Substitutions in a minibinder against a YolD-like protein

The starting design is a helical minibinder of 77 residues, modelled against a YolD-like family protein from Niallia. Nothing here comes from an assay: the structures and all effects on binding are computed.

Target sequence: MIKDRGTKKWTSIMLPELVEELRDAIYEEEYRTDKPIIDEYQQAEFDSLIDYAMEYNYPVEFTTWHDGYVSVAVGHVHYVDAVGKNFRIKLLDKYESLDRVYMSDVIDVKVIEPN

Starting design: AFFELLAGPMDEETREFFRRNREELIEEFGMSAEEFDAFVEAMARGDEERLRRLYQRQPPRKQYRIFRMFRRYLQLL

The two are predicted to dock like this:
């Protein structure tokens, strides 16, 4: 008769199911992220980088967050849609595909300079 | 609603802000004095279509500077 082993019994009883539930939770967290907070100083840095890239016609690498997921778009800004609050960019593919980068989704900015 | 809000009624405090800071704003955004005055006049007249056309003819770098100026200084609600 096993008695007074509540900690062991509890661990043994719960471990297989707990491991499965914990693994599922970790998997979801691994692929889904919380939205980074962009303060006014980071935004000012992004603004300066974007202005610089447009001055020299360098591509901009936008890192965006949307609905828990991070994406990257690289291209030249050819229009700033003030109404829709987005950048209209020409991607660096061979078809010069057009895309839109919404300003509220931007969490990082880098400039692609030539060597 | 960006241009619609800019074309809305402009109170005297806002007019004085653009008058007082005219030289600084022109220099910061790289606009000609004539282009800046045209923007302010169009806002004062509530001429949304003229504001839109003045903005659309700017190169993208100036568009972003103009957008940031109106967002920063007008604090549109």
């Amino acid at each position: 008769m096993i008695k007074d082993r509540g900690t062991k019994k509890w661990t043994s009883i719960m471990l297989p199911e707990l491991v499965e539930e914990l693994r599922d939770a970790i998997y979801e967290e691994e692929y889904r992220t919380d939205k980074p907070i962009i303060d006014e100083y980071q935004q000012a840095e992004f603004d300066s980088l974007i202005d610089y890239a447009m001055e020299y016609n360098y591509p901009v690498e936008f890192t965006t967050w949307h609905d828990g997921y991070v994406s990257v778009a690289v291209g030249h800004v050819h229009y700033v849609d003030a109404v829709g609050k987005n950048f209209r960019i020409k991607l660096l593919d061979k078809y010069e595909s057009l895309d839109r980068v919404y300003m509220s989704d931007v969490i990082d900015v880098k400039v692609i300079e030539p060597n | 609603a960006f241009f619609e809000l800019l074309a809305g009624p402009m109170d005297e405090e806002t007019r004085e802000f653009f008058r007082r800071n005219r030289e600084e704003l022109i220099e910061e955004f790289g606009m000609s004095a004539e282009e800046f005055d045209a923007f302010v006049e169009a806002m004062a007249r509530g001429d949304e279509e003229r504001l839109r056309r003045l903005y659309q003819r700017q190169p993208p770098r100036k568009q972003y500077r103009i957008f940031r100026m109106f967002r920063r200084y007008l604090q549109l609600l």

The binder's fifth helix lays Tyr64 and Phe67 on a largely hydrophobic patch, while Arg61, Arg65, Arg68 and Arg71 face the target's acidic Asp47, Asp51 and Glu55. Binder Tyr55, in the fourth helix, joins Pro60 and Gln63 along the target strand running from His78 to Val80. At the binder's N-terminus, Phe2 and Phe3 rest on the target loop bearing Ala82 and Val83. This design is the first lead, and each candidate is made from the current lead.

1. Compare the A1G, F2D candidate with the current lead: which is predicted to bind more tightly? Result: Neither; they look about equivalent, so the lead stays. Binder position 1 only grazes target Val83 either way. Asp2 gives up the phenylalanine's packing on target Ala82 and just brushes Val83. Elsewhere, binder Tyr55 gains contact with target Tyr79, and binder Tyr64 loses target Met103. The ring at position 2 seems dispensable.

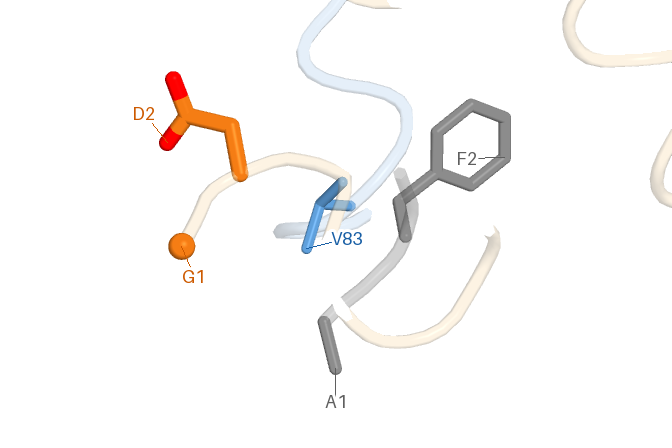
A1G and F2D near target Val83, with old side chains in gray, new ones in orange and target residues in blue. Here and below, any dashes link polar atoms that lie close in one sampled model; some don't hold up in repeat predictions, and the text doesn't count them.

2. With F67L and R68A, is the binder expected to become less sticky toward the target? Result: Yes, less sticky, and the pair is dropped. In the lead, binder Phe67 lies against target Ala82 and Met103, and binder Arg68 against target Asp47. The candidate cannot be placed reliably. Smaller side chains may cover these surfaces less well, but neither substitution can be blamed alone.

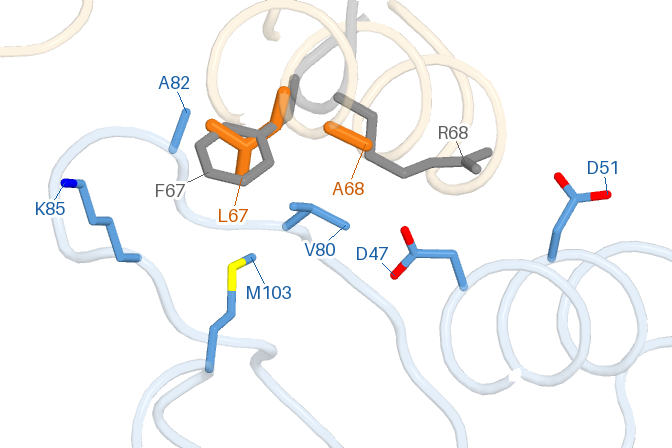
F67L and R68A, with target Asp47, Asp51, Ala82 and Met103 among the residues shown.

3. Are R65E and R68A bad news for predicted binding? Result: Yes, bad news, and the lead stands. The binder's Arg65 forms a salt bridge with target Asp51, and its Arg68 leans on target Asp47. No trustworthy pose emerges for the candidate, but removing two positive charges and adding a negative one plausibly suits this acidic helix poorly.

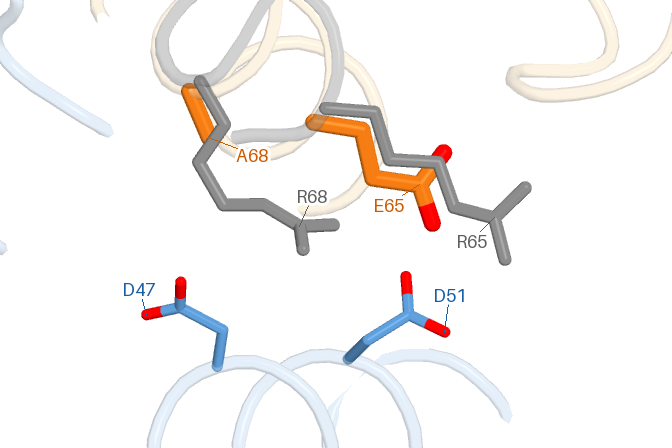
R65E and R68A beside target Asp47 and Asp51.

4. Rate P60Y with Y64F: does the pair help, hurt or make no difference? Result: It hurts predicted binding and is set aside. In the lead, binder Pro60 meets target His78, while binder Tyr64 nestles among target Ile50, Met54, Val80, Phe87 and Met103 and hydrogen-bonds to Asp47. The candidate's placement is uncertain. The missing hydroxyl at 64, the extra bulk at 60 or both could be responsible.

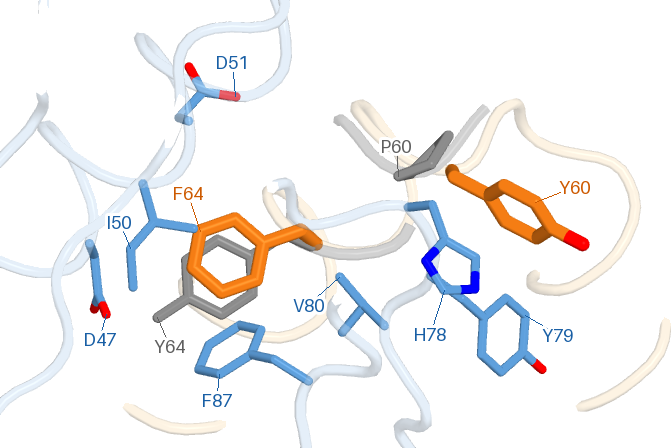
P60Y and Y64F among target residues including Asp47, Ile50, His78 and Phe87.

5. Which should hold the target more tightly, the F2I, F67D candidate or the current lead? Result: The lead does, by prediction, and it is kept. Binder Phe2 and Phe67 both touch target Ala82, and Phe67 also reaches target Met103. The new contacts cannot be read with confidence. Since position 2 accepts a harsher change in candidate 1, a carboxylate on the nonpolar surface under position 67 is the likelier cause.

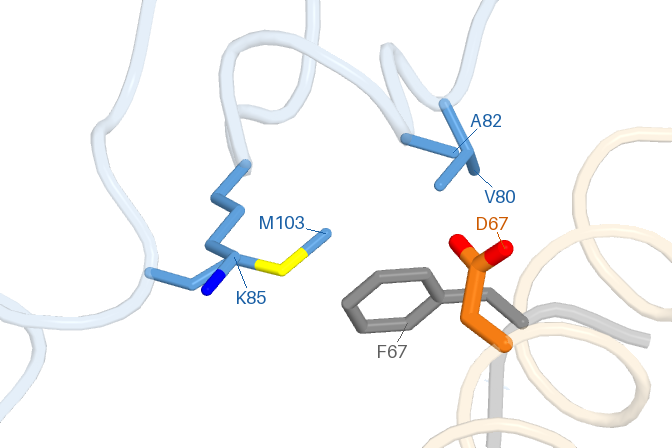
F67D beside target Val80, Ala82, Lys85 and Met103.

6. Do R52H and Q63R loosen the binder's modelled grip? Result: Yes, they loosen it, and neither is kept. Binder Arg52 merely skims target Val83, whereas binder Gln63 fits against target Tyr79 and Val80 and hydrogen-bonds to the Val80 backbone. A longer, charged arginine may be unable to match that amide's fit to the strand, though the candidate has no dependable pose and the two effects are not separated.

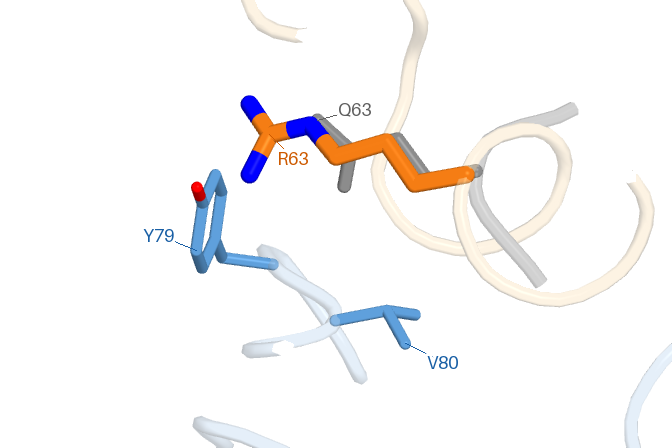
Q63R beside target Tyr79 and Val80.

7. Is the pairing of R61Y and R68D bad news for binding? Result: Yes, the prediction is weaker binding, so the lead is unchanged. Binder Arg61 lies across target Met54 and forms salt bridges with Asp51 and Glu55; binder Arg68 adjoins target Asp47. How the candidate docks is unresolved. As in candidate 3, the binder turns a less positive face to an acidic surface, which probably costs attraction.

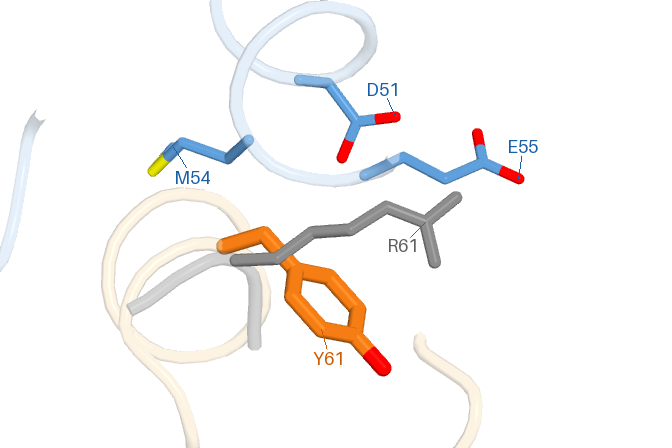
R61Y beside target Asp51, Met54 and Glu55.

8. Rate Q56D: helpful, harmful or neutral? Result: Helpful, with a large predicted gain, and this candidate becomes the current lead. In the binder's fourth helix, Gln56 hardly reaches target Tyr79, but Asp56 packs against it and forms a hydrogen bond. Binder Pro60 also picks up target Val77. A carboxylate is a good acceptor for a tyrosine hydroxyl, and the shorter side chain apparently presents it at a suitable distance.

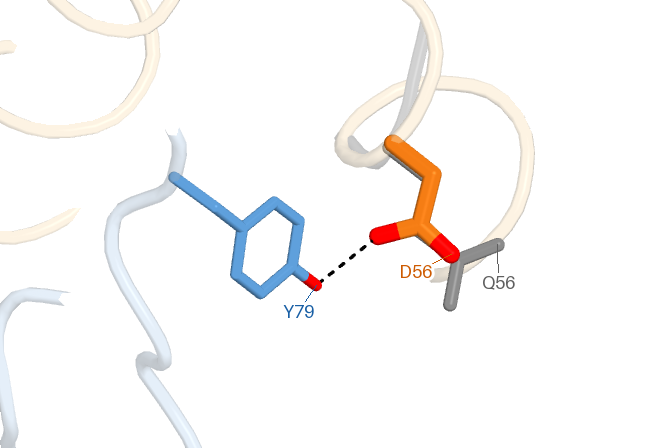
Q56D beside target Tyr79.

9. Compare the A1V, F67Y candidate with the current lead, which now carries Asp56: which binds more tightly in the model? Result: The lead does, and it stays. Binder Val1 grazes target Val83 as alanine does, and binder Tyr67 keeps the ring's contacts with target Ala82 and Met103. The contacts do not explain the loss or show which substitution causes it.

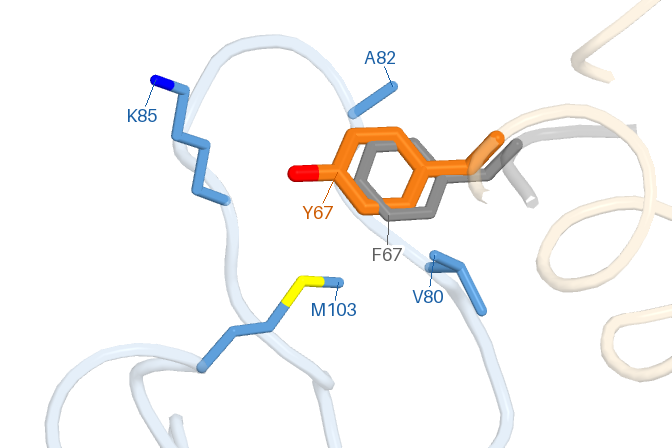
F67Y beside target Val80, Ala82, Lys85 and Met103.

10. With R65V, does the binder become less sticky toward the target? Result: Yes, it is predicted to be less sticky, so Arg65 is retained. The arginine's salt bridge to target Asp51 disappears, valine finds no lasting contact, and the binder shifts. Losing a positive charge near the acidic helix is a likely reason, and a beta-branched residue may also sit poorly in the binder's own helix.

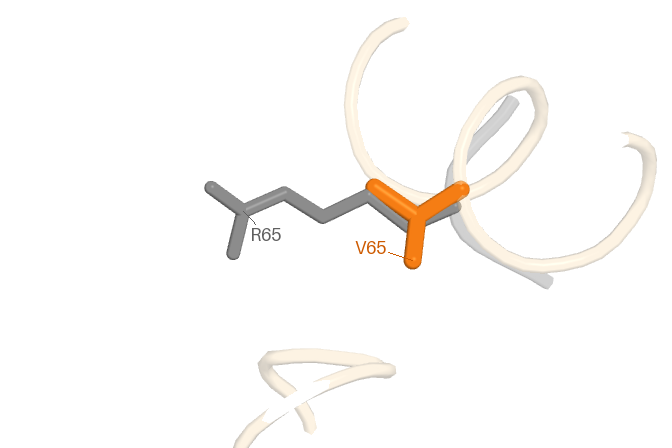
R65V, with no target residue near enough to draw.

11. Are A1S and F29L bad news for predicted binding? Result: No, good news, and both join Q56D in the current lead. Binder Ser1 still only brushes target Val83, and position 29, in the binder's second helix, has no steady hold on the target before or after. The pose moves, and binder Arg71 loses its salt bridge to target Asp47. These contacts do not account for the gain; altered packing within the binder is one possibility.

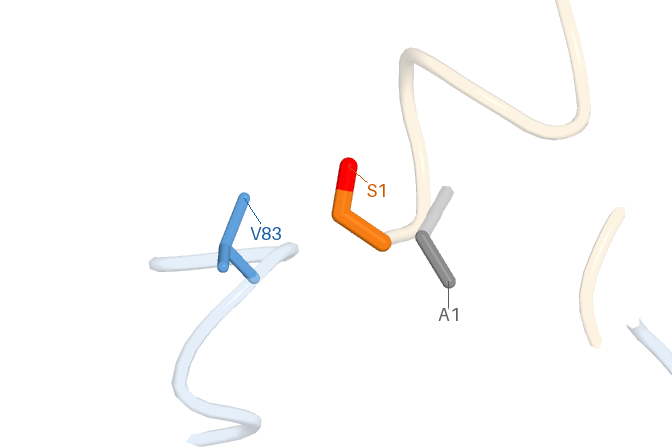
A1S near target Val83.

12. How does L76N rate: helpful, harmful or neutral? Result: About neutral for predicted binding, and it is not adopted. Near the end of the binder's fifth helix, neither leucine nor asparagine engages the target consistently. The pose adjusts, with binder Ser1 settling on target Val83 and binder Arg68 switching its salt bridge from target Asp51 to Asp47, to no clear net effect.

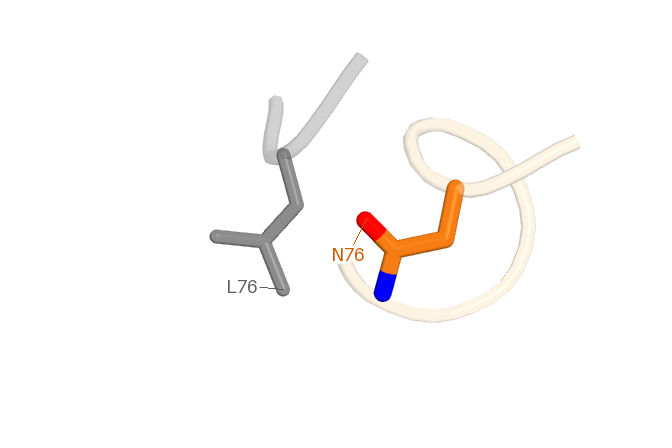
L76N, with no target residue within drawing range.

13. Set the N21E, P60Y candidate beside the current lead: which is expected to bind more tightly? Result: The lead, by a wide margin, so it remains. Binder Asn21 has no regular partner on the target, while binder Pro60 sits against target Val77 and His78. The candidate finds no convincing pose. Both candidates containing P60Y fare worse, suggesting that compact proline suits the start of the fifth helix, although neither tests it alone.

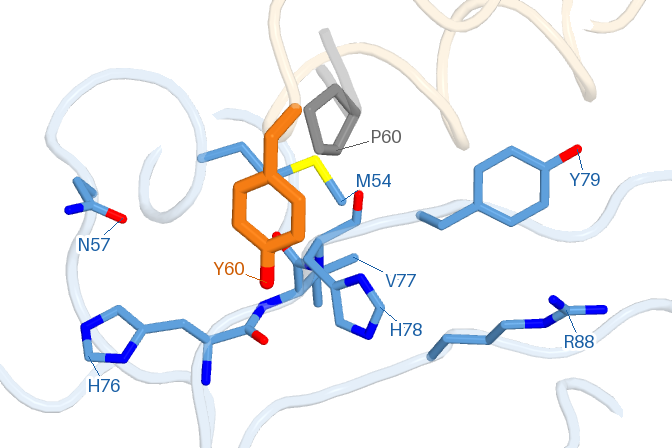
P60Y among target residues including Met54, Val77, His78 and Tyr79.

14. Do N21Y and R71K make the binder less sticky? Result: No, it is predicted to become stickier, and both pass into the current lead. Binder position 21, in the second helix, makes no persistent target contact as asparagine or tyrosine. Binder Arg71 only skims target Asp47, and Lys71 has no steady partner. The binder shifts, but the contacts leave the gain unexplained, and neither substitution can take sole credit.

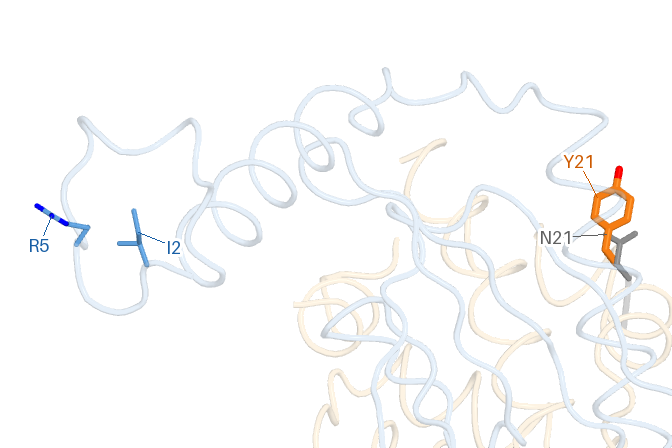
N21Y, shown with target Ile2 and Arg5.

15. Is R65K together with F67Y bad news for modelled binding? Result: No, neither good nor bad, and the lead is kept. Binder Lys65 just reaches target Asp51, without arginine's salt bridge. Binder Tyr67 holds on to target Ala82 and Met103 but not Lys85. Binder Arg61 also loses its bridge to target Asp51 and its packing on Asp51 and Glu55. That so little follows suggests positive charge here may matter more than any particular ion pair.

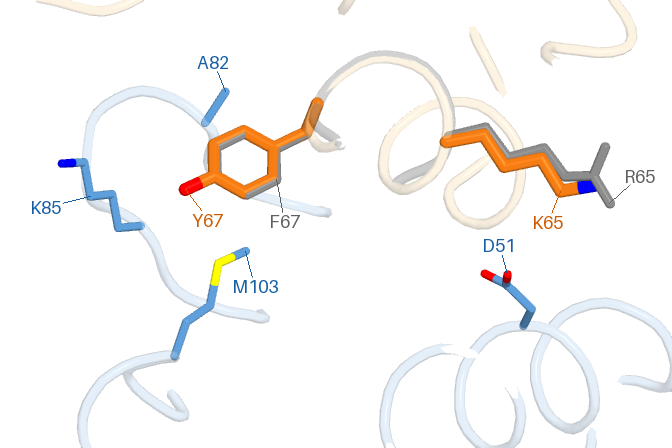
R65K and F67Y beside target Asp51, Ala82, Lys85 and Met103.

16. Rate Y55L with Q63V: does the pair help, hurt or make no difference? Result: It hurts predicted binding severely and is discarded. In the lead, binder Tyr55 and Gln63 each lie against target Tyr79 and Val80 and hydrogen-bond to the Val80 backbone. The candidate's position is in doubt, but leucine and valine side chains cannot form such bonds, so the binder probably loses its anchorage on the strand.

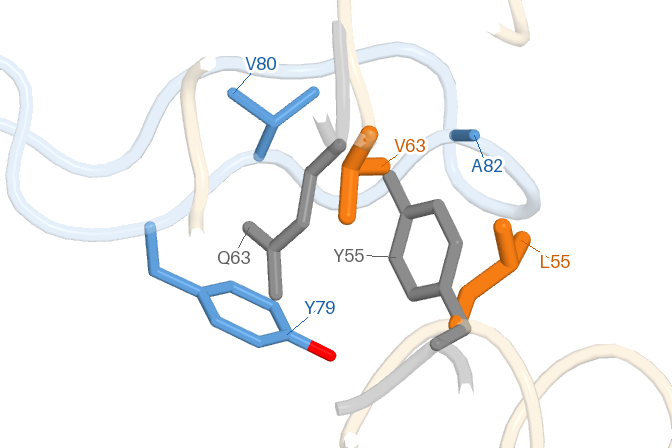
Y55L and Q63V beside target Tyr79, Val80 and Ala82.

17. Between the F3L, Y64F candidate and the current lead, which has the tighter computed binding? Result: The lead, by far, and it stays. Binder Leu3 lets go of target Val83, and the pose shifts. Binder Phe64 keeps most of the tyrosine's packing but loses target Met103 and the hydrogen bond to Asp47. Together with candidate 4, this points to a role for the hydroxyl, though the change at position 3 may share the blame.

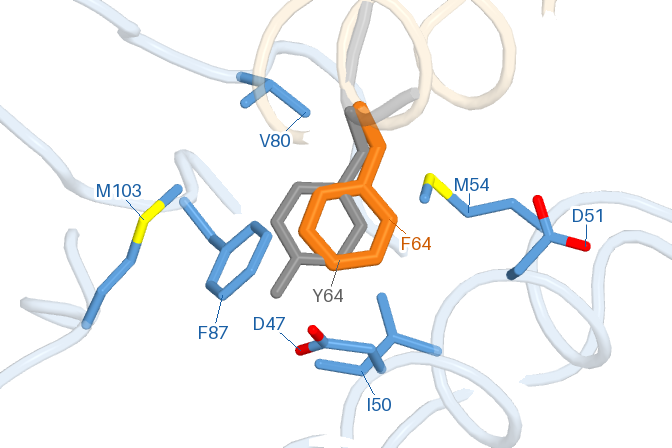
Y64F among target residues including Asp47, Ile50, Met54, Phe87 and Met103.

18. With Y55F, is the binder predicted to lose stickiness? Result: Yes, a great deal, so Tyr55 is retained. Binder Phe55 still touches target Ala82, but the hydrogen bond to the Val80 backbone is gone, along with the packing on Tyr79 and Val80. Only a hydroxyl has been removed, which suggests that it both bonds to the strand and holds the ring in place.

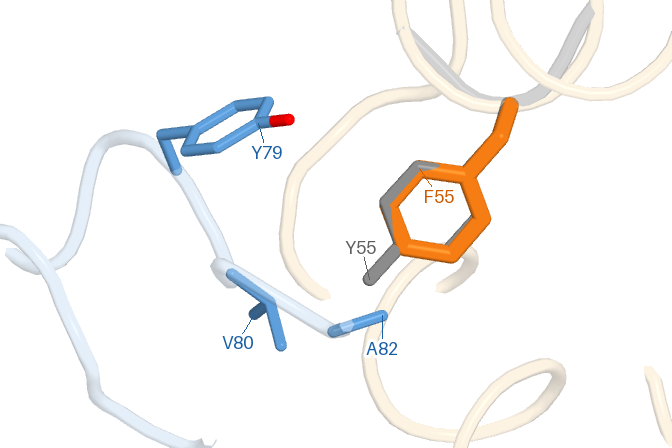
Y55F beside target Tyr79, Val80 and Ala82.

19. Is F67E bad news for binding? Result: Yes, very bad news by prediction, and the lead stands. Binder Phe67 covers target Ala82, Lys85 and Met103, and the glutamate candidate cannot be docked with any certainty. As with aspartate in candidate 5, trading a ring for a charge on this mostly nonpolar surface seems costly, even with a target lysine nearby.

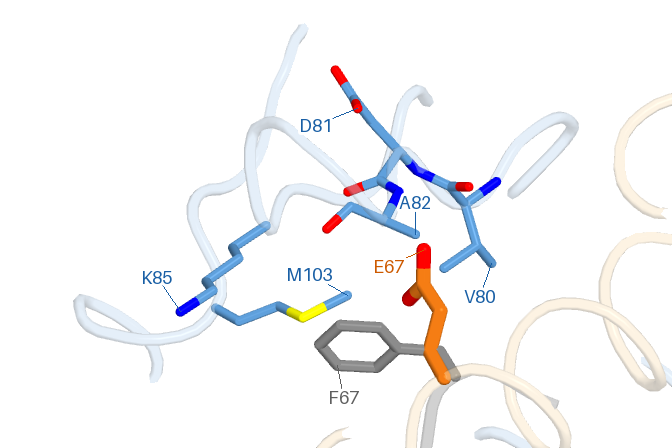
F67E beside target Val80, Asp81, Ala82, Lys85 and Met103.

The best design overall is candidate 14, which carries A1S, N21Y, F29L, Q56D and R71K. Its interface is modelled with confidence, and it is predicted to bind far better than the starting design.

Final design: SFFELLAGPMDEETREFFRRYREELIEELGMSAEEFDAFVEAMARGDEERLRRLYDRQPPRKQYRIFRMFKRYLQLL

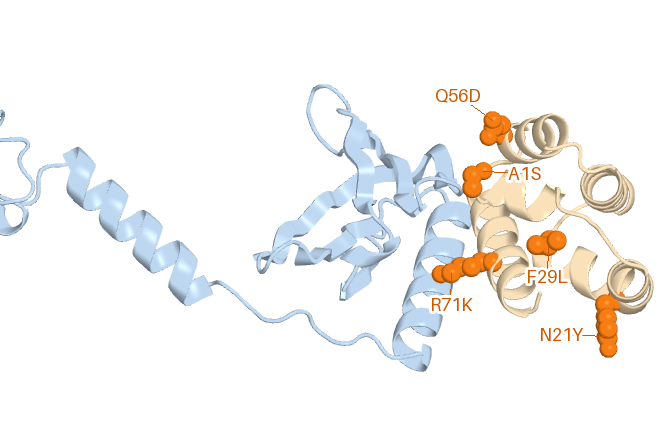
The whole final complex, with the target in pale blue, the binder in pale orange and side chains that differ from the start as orange spheres.

Along the target's strand, the predictions favor well-placed hydrogen bonds. The clearest cases, each tested alone, are binder Tyr55, which bonds to the backbone of target Val80, and binder Asp56, which bonds to target Tyr79. Paired substitutions also support glutamine at binder position 63 and proline at 60. On the hydrophobic patch, the predictions favor tyrosine at binder position 64, where it can reach target Asp47, and an aromatic ring at 67, with phenylalanine the safer choice. Opposite the target's Asp47, Asp51 and Glu55, they favor positive side chains at binder positions 61, 65 and 68, although only 65 is tested alone.

Binder positions 2 and 76 look tolerant, and the gains involving 1, 21, 29 and 71 come in pairs with no clear explanation in the contacts. The predictions argue against removing the hydroxyl at 55 or, less certainly, at 64, putting a bulky ring at 60, placing an acid at 67, and stripping positive charge from the binder's 61, 65 and 68 cluster where it faces the target's acidic helix.